Biochemist: The target is a DUF1579 domain-containing protein from Planctomycetota: MEVTPCLDCLSAPAGTWTGLRVNPVSGESFPMSVEIDDGGRQFIGTVQTDEITFWRFSGHVVDGADFTADERAEWESALGREVTADLLLIEFEPETKLEGHFIRGTFRACIEDDAMTGIQVDGEYQHEFSLLWQS

The starting nanobody, numbered sequentially along its chain, is: QVQLVESGGGLVQAGGSLRLSCAASGSVSGVLKRGWYRQAPGKQRELVAAILLNGRTFYADSVKGRFTISRDNAKNTVYLQMNSLKPGDTAVYYCNLIQLRDGELEDYWGQGTQVTVSS

Folding the sequences together gives this model.
Amino acid sequence: MEVTPCLDCLSAPAGTWTGLRVNPVSGESFPMSVEIDDGGRQFIGTVQTDEITFWRFSGHVVDGADFTADERAEWESALGREVTADLLLIEFEPETKLEGHFIRGTFRACIEDDAMTGIQVDGEYQHEFSLLWQS
Amino acid sequence: QVQLVESGGGLVQAGGSLRLSCAASGSVSGVLKRGWYRQAPGKQRELVAAILLNGRTFYADSVKGRFTISRDNAKNTVYLQMNSLKPGDTAVYYCNLIQLRDGELEDYWGQGTQVTVSS
Repeated sequence: MEVTPCLDCLSAPAGTWTGLRVNPVSGESFPMSVEIDDGGRQFIGTVQTDEITFWRFSGHVVDGADFTADERAEWESALGREVTADLLLIEFEPETKLEGHFIRGTFRACIEDDAMTGIQVDGEYQHEFSLLWQS
Repeated sequence: QVQLVESGGGLVQAGGSLRLSCAASGSVSGVLKRGWYRQAPGKQRELVAAILLNGRTFYADSVKGRFTISRDNAKNTVYLQMNSLKPGDTAVYYCNLIQLRDGELEDYWGQGTQVTVSS
């Protein structure tokens, strides 16, 4: 069974975003980067979560236009902002450790202008991150 | 480079209020985080409050409900409104700015402003 591409839907750009991830309890900040290899509605890439930790991830675009009220509330809480139908939302999960520490959980973010912002959900803890587009 | 200048410190009675300001000047771009830290004599510097690029805020447990961080991006200035002050809030308060410039994270600190809360 083949999946037909959605030609009029949002897709993620390829590229690299760099910035900070913040521990919500201590306020400690760590360097973070996300590189998306080829872009699209399904994508793979590399996430760095601190100075030494790098993982391959897989992810996909989430269509906020189709949210139920509960889904919208969940995403707006996660992002700390209103979710409009044209806001580019992504969700990705680490799959393969390249270096460093074990990490897990789901990364949820929006991409708007030159920023990628969101949260990493790891059980009952959430780390917030803010990244800016590189060149 | 970036320079940070704190203002608004001083002596205040317990229960009083102060508002700290921290203006950033110079090559300010790509700001990811603004924060306030404090250090009392003989103690380690501790986070008081922070505000991220997306506007999310963080507070130390000891100040939640009493202190509020805010920012004015047009003025490159961050504020700390401190209400219901206690003698335990006595410290030098430092502002912090982290930005991404030319692909590198840059971490800047102000000189500090003294806050003294008398009983």

Structural biologist: Every structure and binding effect here is computed, and none is measured.

Biochemist: Would L53→G with L105→G count as affinity-maturing?

Structural biologist: No, predicted affinity erodes sharply. L53 in CDR2 rests on target S130 and L132, and L105 in CDR3 on target G19, L20 and P31. The variant has no reliable pose, probably because glycine removes that hydrophobic packing, though either mutation could be responsible.

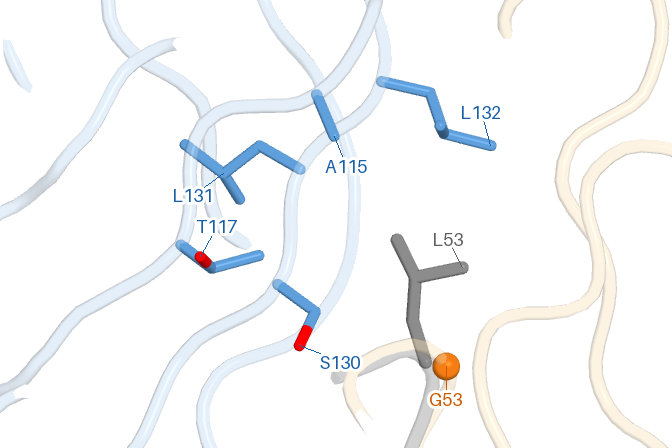
L53→G laid onto the earlier pose near target S130 and L132, with the old side chain gray, the new orange and target residues blue. Here and below, any dashes link polar atoms that lie close in one sampled model; a bond that most other predictions lack is treated as absent in the text.

Biochemist: Is L32→Y expected to keep, gain or lose binding?

Structural biologist: It is likely to lose a great deal. L32 in CDR1 sits against target G19, L20 and L132. Tyrosine leaves the pose uncertain, perhaps because its ring is too bulky for this nonpolar patch.

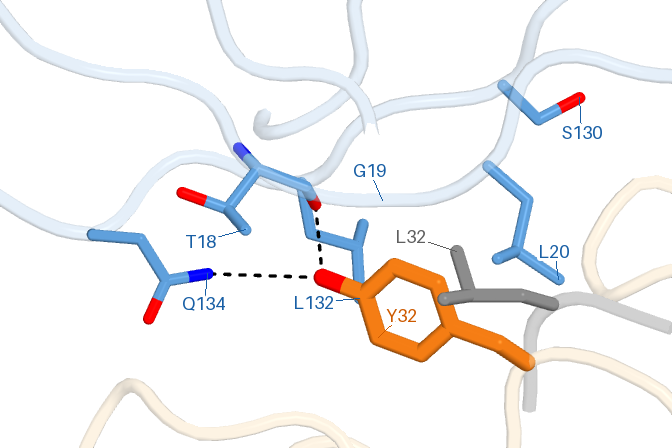
L32→Y near target G19, L20 and L132.

Biochemist: What's the predicted effect of G103→S?

Structural biologist: Positive, and it carries forward. The CDR3 glycine only grazes target Q134, whereas serine hydrogen-bonds to it, plausibly steadying the loop. Framework L47 also picks up target S26.

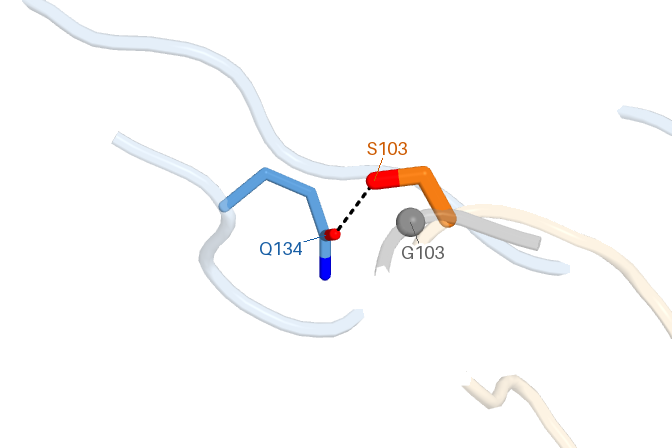
G103→S beside target Q134.

Biochemist: Is R56→Q with L100→Y an improvement or a regression over the best design so far?

Structural biologist: A large predicted regression, with no dependable pose. R56 in CDR2 forms a salt bridge with target E128 and hydrogen-bonds to the backbone of the target's helical S77 and A78. L100 in CDR3 contacts target T18 and L132. Losing the charge or adding the ring could each hurt.

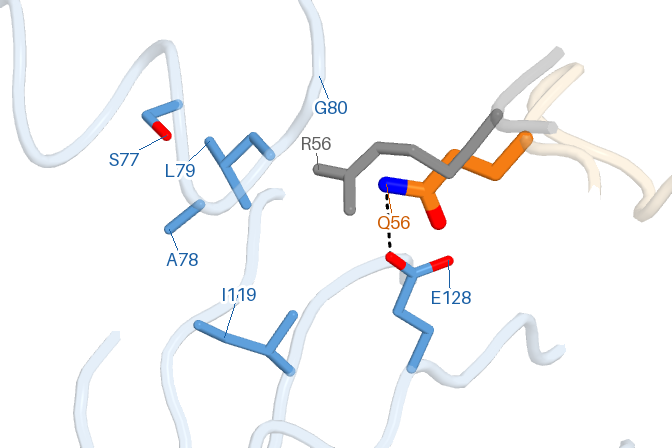
R56→Q near target S77, A78 and E128.

Biochemist: Describe the binding consequence of R56→V with L100→Q.

Structural biologist: A predicted decline. Valine still touches target E128 but cannot make arginine's salt bridge or hydrogen bonds. Glutamine gives up target L132 and hydrogen-bonds to T18 and the backbone of T18 and G19. Those bonds may not offset the losses, but the mutations can't be judged separately.

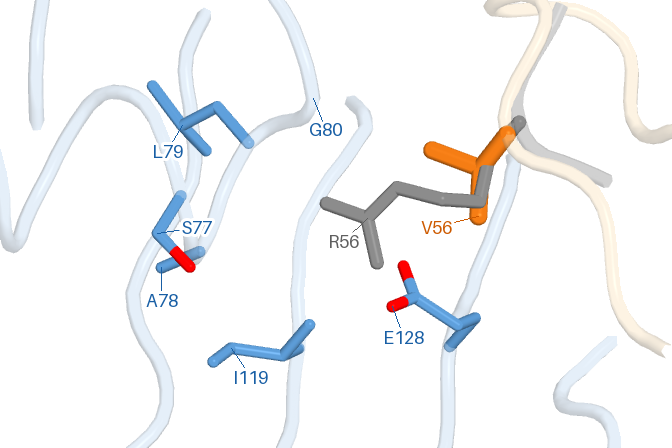
R56→V near target S77, A78 and E128.

Biochemist: Is binding impaired by L32→Q?

Structural biologist: Yes, severely, in the prediction. Leucine contacts target G19, L20, S130 and L132, while glutamine retains only L20. Binder L47, L53 and R56 lose contacts too. A polar amide seems a poor match for this patch.

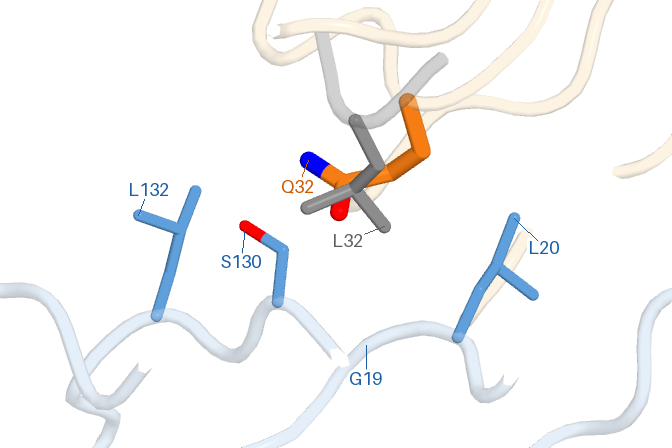
L32→Q near target G19, L20, S130 and L132.

Biochemist: Would L52→Y mature affinity?

Structural biologist: Yes, predicted affinity rises, so it joins S103 in the best design so far. This CDR2 position trades contact with target E128 for packing on V22 and a hydrogen bond to the G27 backbone. Binder F58 gains target S26 and G27, although binder K33 loses its hydrogen bonds and L47 leaves S26. Tyrosine's reach and hydroxyl probably suit this surface.

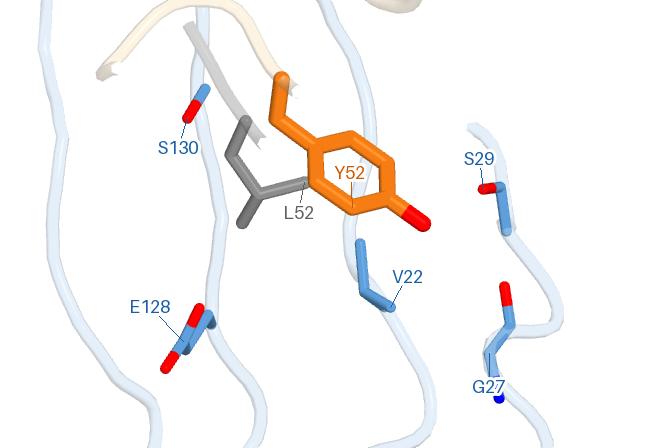
L52→Y near target V22, G27 and E128.

Biochemist: Should K33→V keep, gain or lose binding?

Structural biologist: It is likely to lose binding, despite hydrogen bonds gained by binder R56 and S103. Lysine's long chain in CDR1 lies against target L20, which valine hardly reaches, so length may matter.

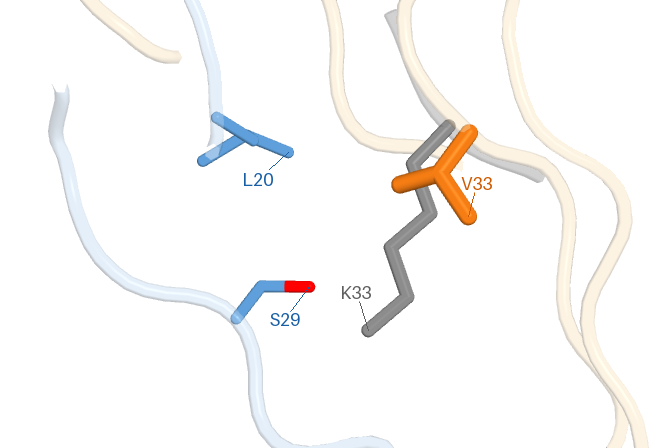
K33→V near target L20 and S29.

Biochemist: What's the effect of L32→K?

Structural biologist: Strongly negative, by prediction. Leucine's fit against target G19, L20 and L132 gives way to an unreliable pose. Burying a charge there is presumably costly.

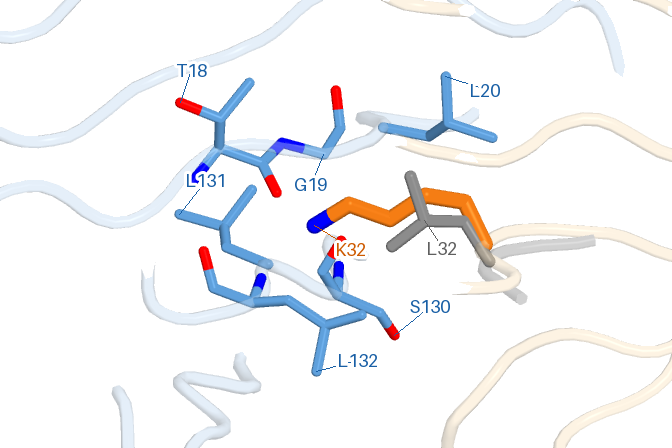
L32→K laid onto the earlier pose near target G19, L20 and L132.

Biochemist: Is G30→N an improvement or a regression?

Structural biologist: A predicted regression. This CDR1 glycine skims target L132. Asparagine packs against it, and binder K33 and S103 regain hydrogen bonds, so the contacts don't explain the result.

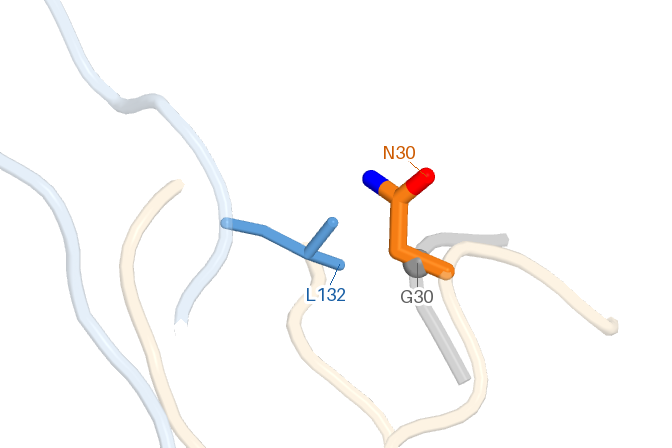
G30→N beside target L132.

Biochemist: Describe the consequence of G30→S.

Structural biologist: A decline in predicted binding. Serine, like glycine, only brushes target L132, and binder S103 swaps packing on target Q134 for a hydrogen bond. With both replacements faring worse, the loop may need glycine's backbone freedom.

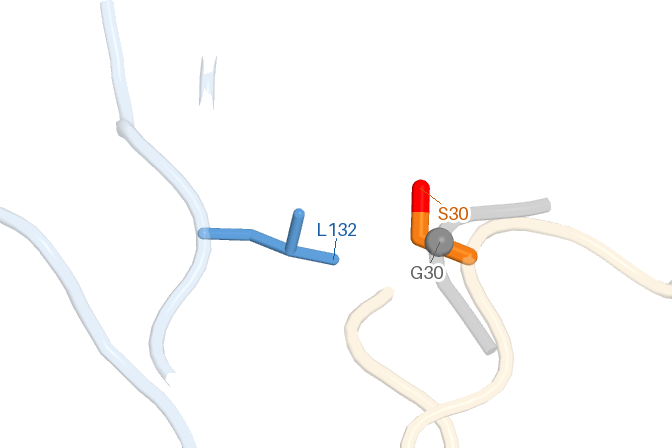
G30→S beside target L132.

Biochemist: Is binding impaired by L32→G with I98→V?

Structural biologist: Yes, heavily, in the model, and no convincing pose emerges. Glycine removes the side chain covering target G19, L20 and L132, while valine shortens a CDR3 residue that also leans on L20. Both probably uncover the same patch, but their shares are unknown.

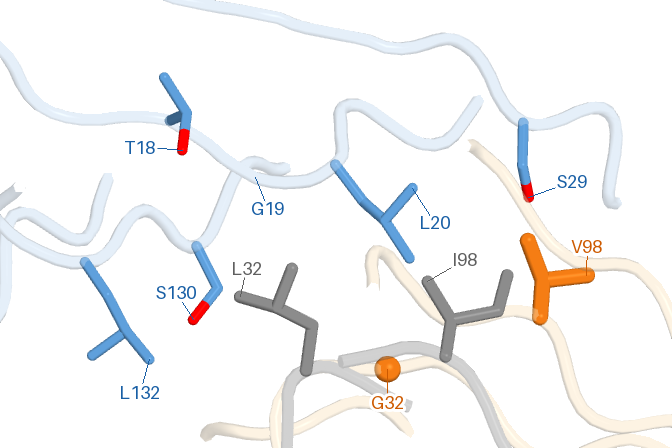
L32→G and I98→V near target G19, L20 and L132.

Biochemist: Would L105→A be affinity-maturing?

Structural biologist: No, computed affinity falls steeply. Leucine now lies against target T18 and P31, while alanine makes no lasting contact. This mutation stands alone, which suggests that leucine's nonpolar bulk matters in its own right.

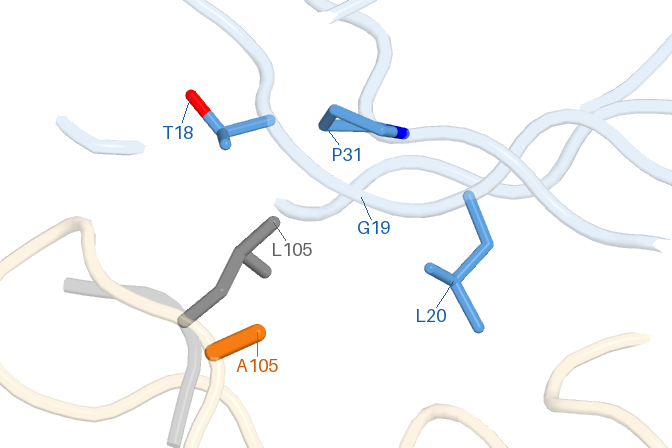
L105→A near target T18 and P31.

Biochemist: Is L32→I with L100→A expected to keep, gain or lose binding?

Structural biologist: It is likely to gain binding, and both mutations carry forward. Isoleucine preserves the contacts with target G19, L20 and L132. Alanine keeps target T18 and releases L132. The backbones of binder D102 and S103 now hydrogen-bond to target Q134, and binder L105 reaches G19. A smaller residue may let CDR3 settle closer, but neither mutation can take sole credit.

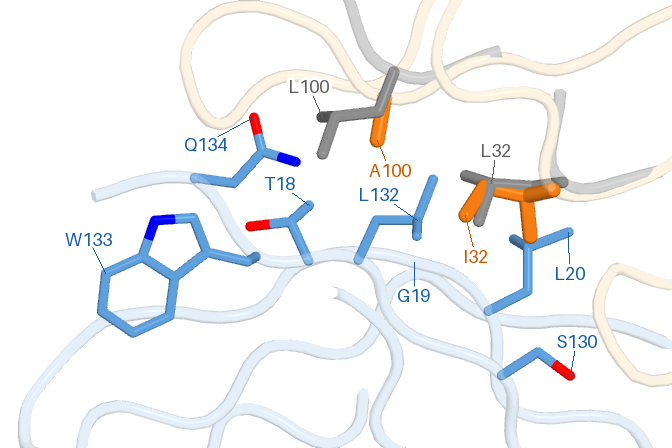
L32→I and L100→A near target T18, L20, L132 and Q134.

Biochemist: What's the predicted effect of S103→P?

Structural biologist: Strongly negative. Serine packs against target Q134 and hydrogen-bonds to it through its backbone, whereas proline merely grazes T18. Proline lacks an amide hydrogen and restricts the backbone, and either could disrupt that arrangement.

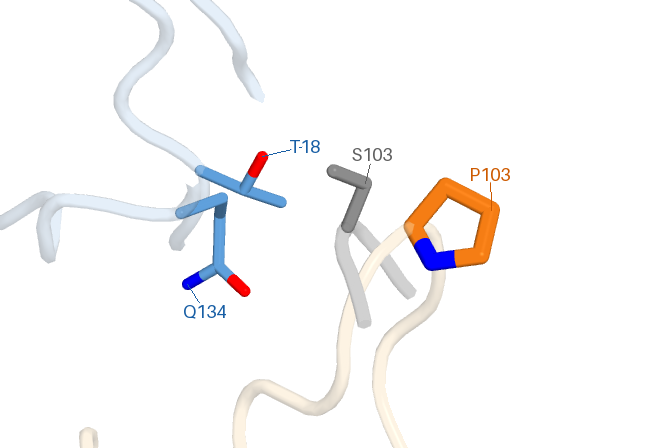
S103→P near target T18 and Q134.

Biochemist: Is A100→K an improvement or a regression?

Structural biologist: A large predicted regression. Alanine touches only target T18, while lysine adds L132, Q134 and a hydrogen bond to the W133 backbone. But binder D102 and S103 lose their backbone bonds to Q134, and binder I32 loses target G19. The long chain seems to displace more valuable contacts than it makes.

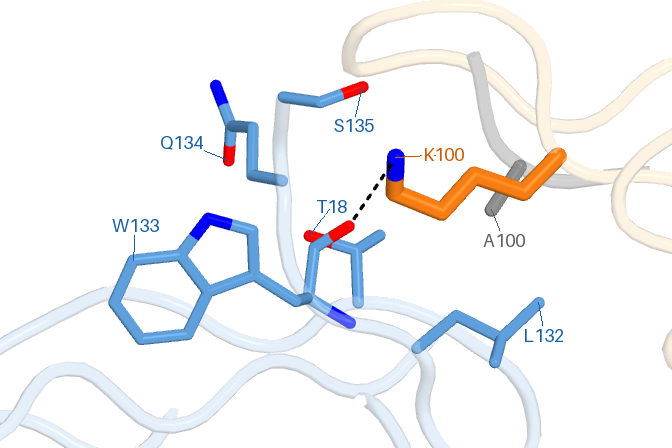
A100→K near target T18, L132, W133 and Q134.

Biochemist: Describe the binding consequence of F58→I with S103→K.

Structural biologist: A predicted decline. F58 in CDR2 covers the target's P24, S26 and G27, and isoleucine exchanges S26 for V22. Lysine keeps serine's packing and backbone bond with target Q134 and adds T16. The flat ring may fit better, but the contacts don't single out either mutation.

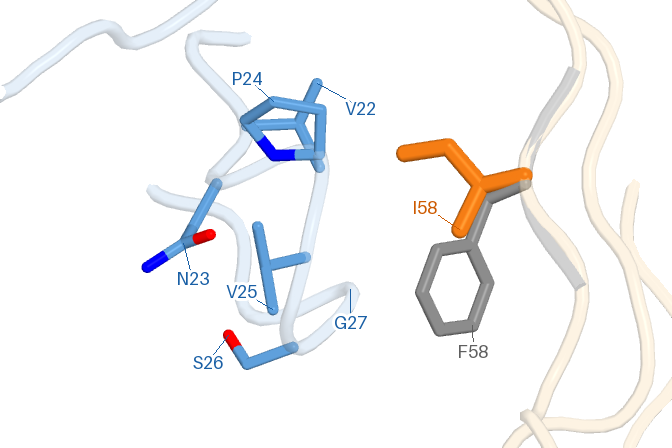
F58→I near target V22, P24, S26 and G27.

Biochemist: Which design is best overall?

Structural biologist: The one carrying L32→I, L52→Y, L100→A and G103→S. It has a confidently modelled interface and is predicted to bind far better than the start: QVQLVESGGGLVQAGGSLRLSCAASGSVSGVIKRGWYRQAPGKQRELVAAIYLNGRTFYADSVKGRFTISRDNAKNTVYLQMNSLKPGDTAVYYCNLIQARDSELEDYWGQGTQVTVSS

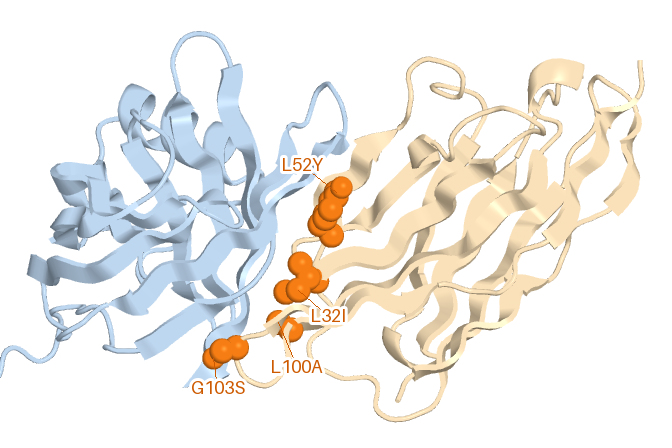
The final complex, with the target pale blue, the binder pale orange and side chains that differ from the start as orange spheres.

Biochemist: What does this target want from a binder?

Structural biologist: The predictions favor hydrophobic cover over target G19, L20, P31 and L132, supplied by binder I32, L53, I98 and L105, with K33's long chain alongside. Position 32 suits leucine or isoleucine, while aromatic, polar and charged replacements fare badly. Position 105 appears to need its bulk.

In CDR2, they favor tyrosine at 52 against target V22. On the evidence of paired mutations only, they also favor keeping F58 over the target's P24–G27 stretch and R56 paired with target E128.

In CDR3, they favor alanine at 100, alongside I32, and serine at 103, with the loop's backbone bonding to target Q134. Avoid lysine at 100, proline at 103 and replacing the glycine at 30. An added contact can cost more than it brings if it disturbs those already in place.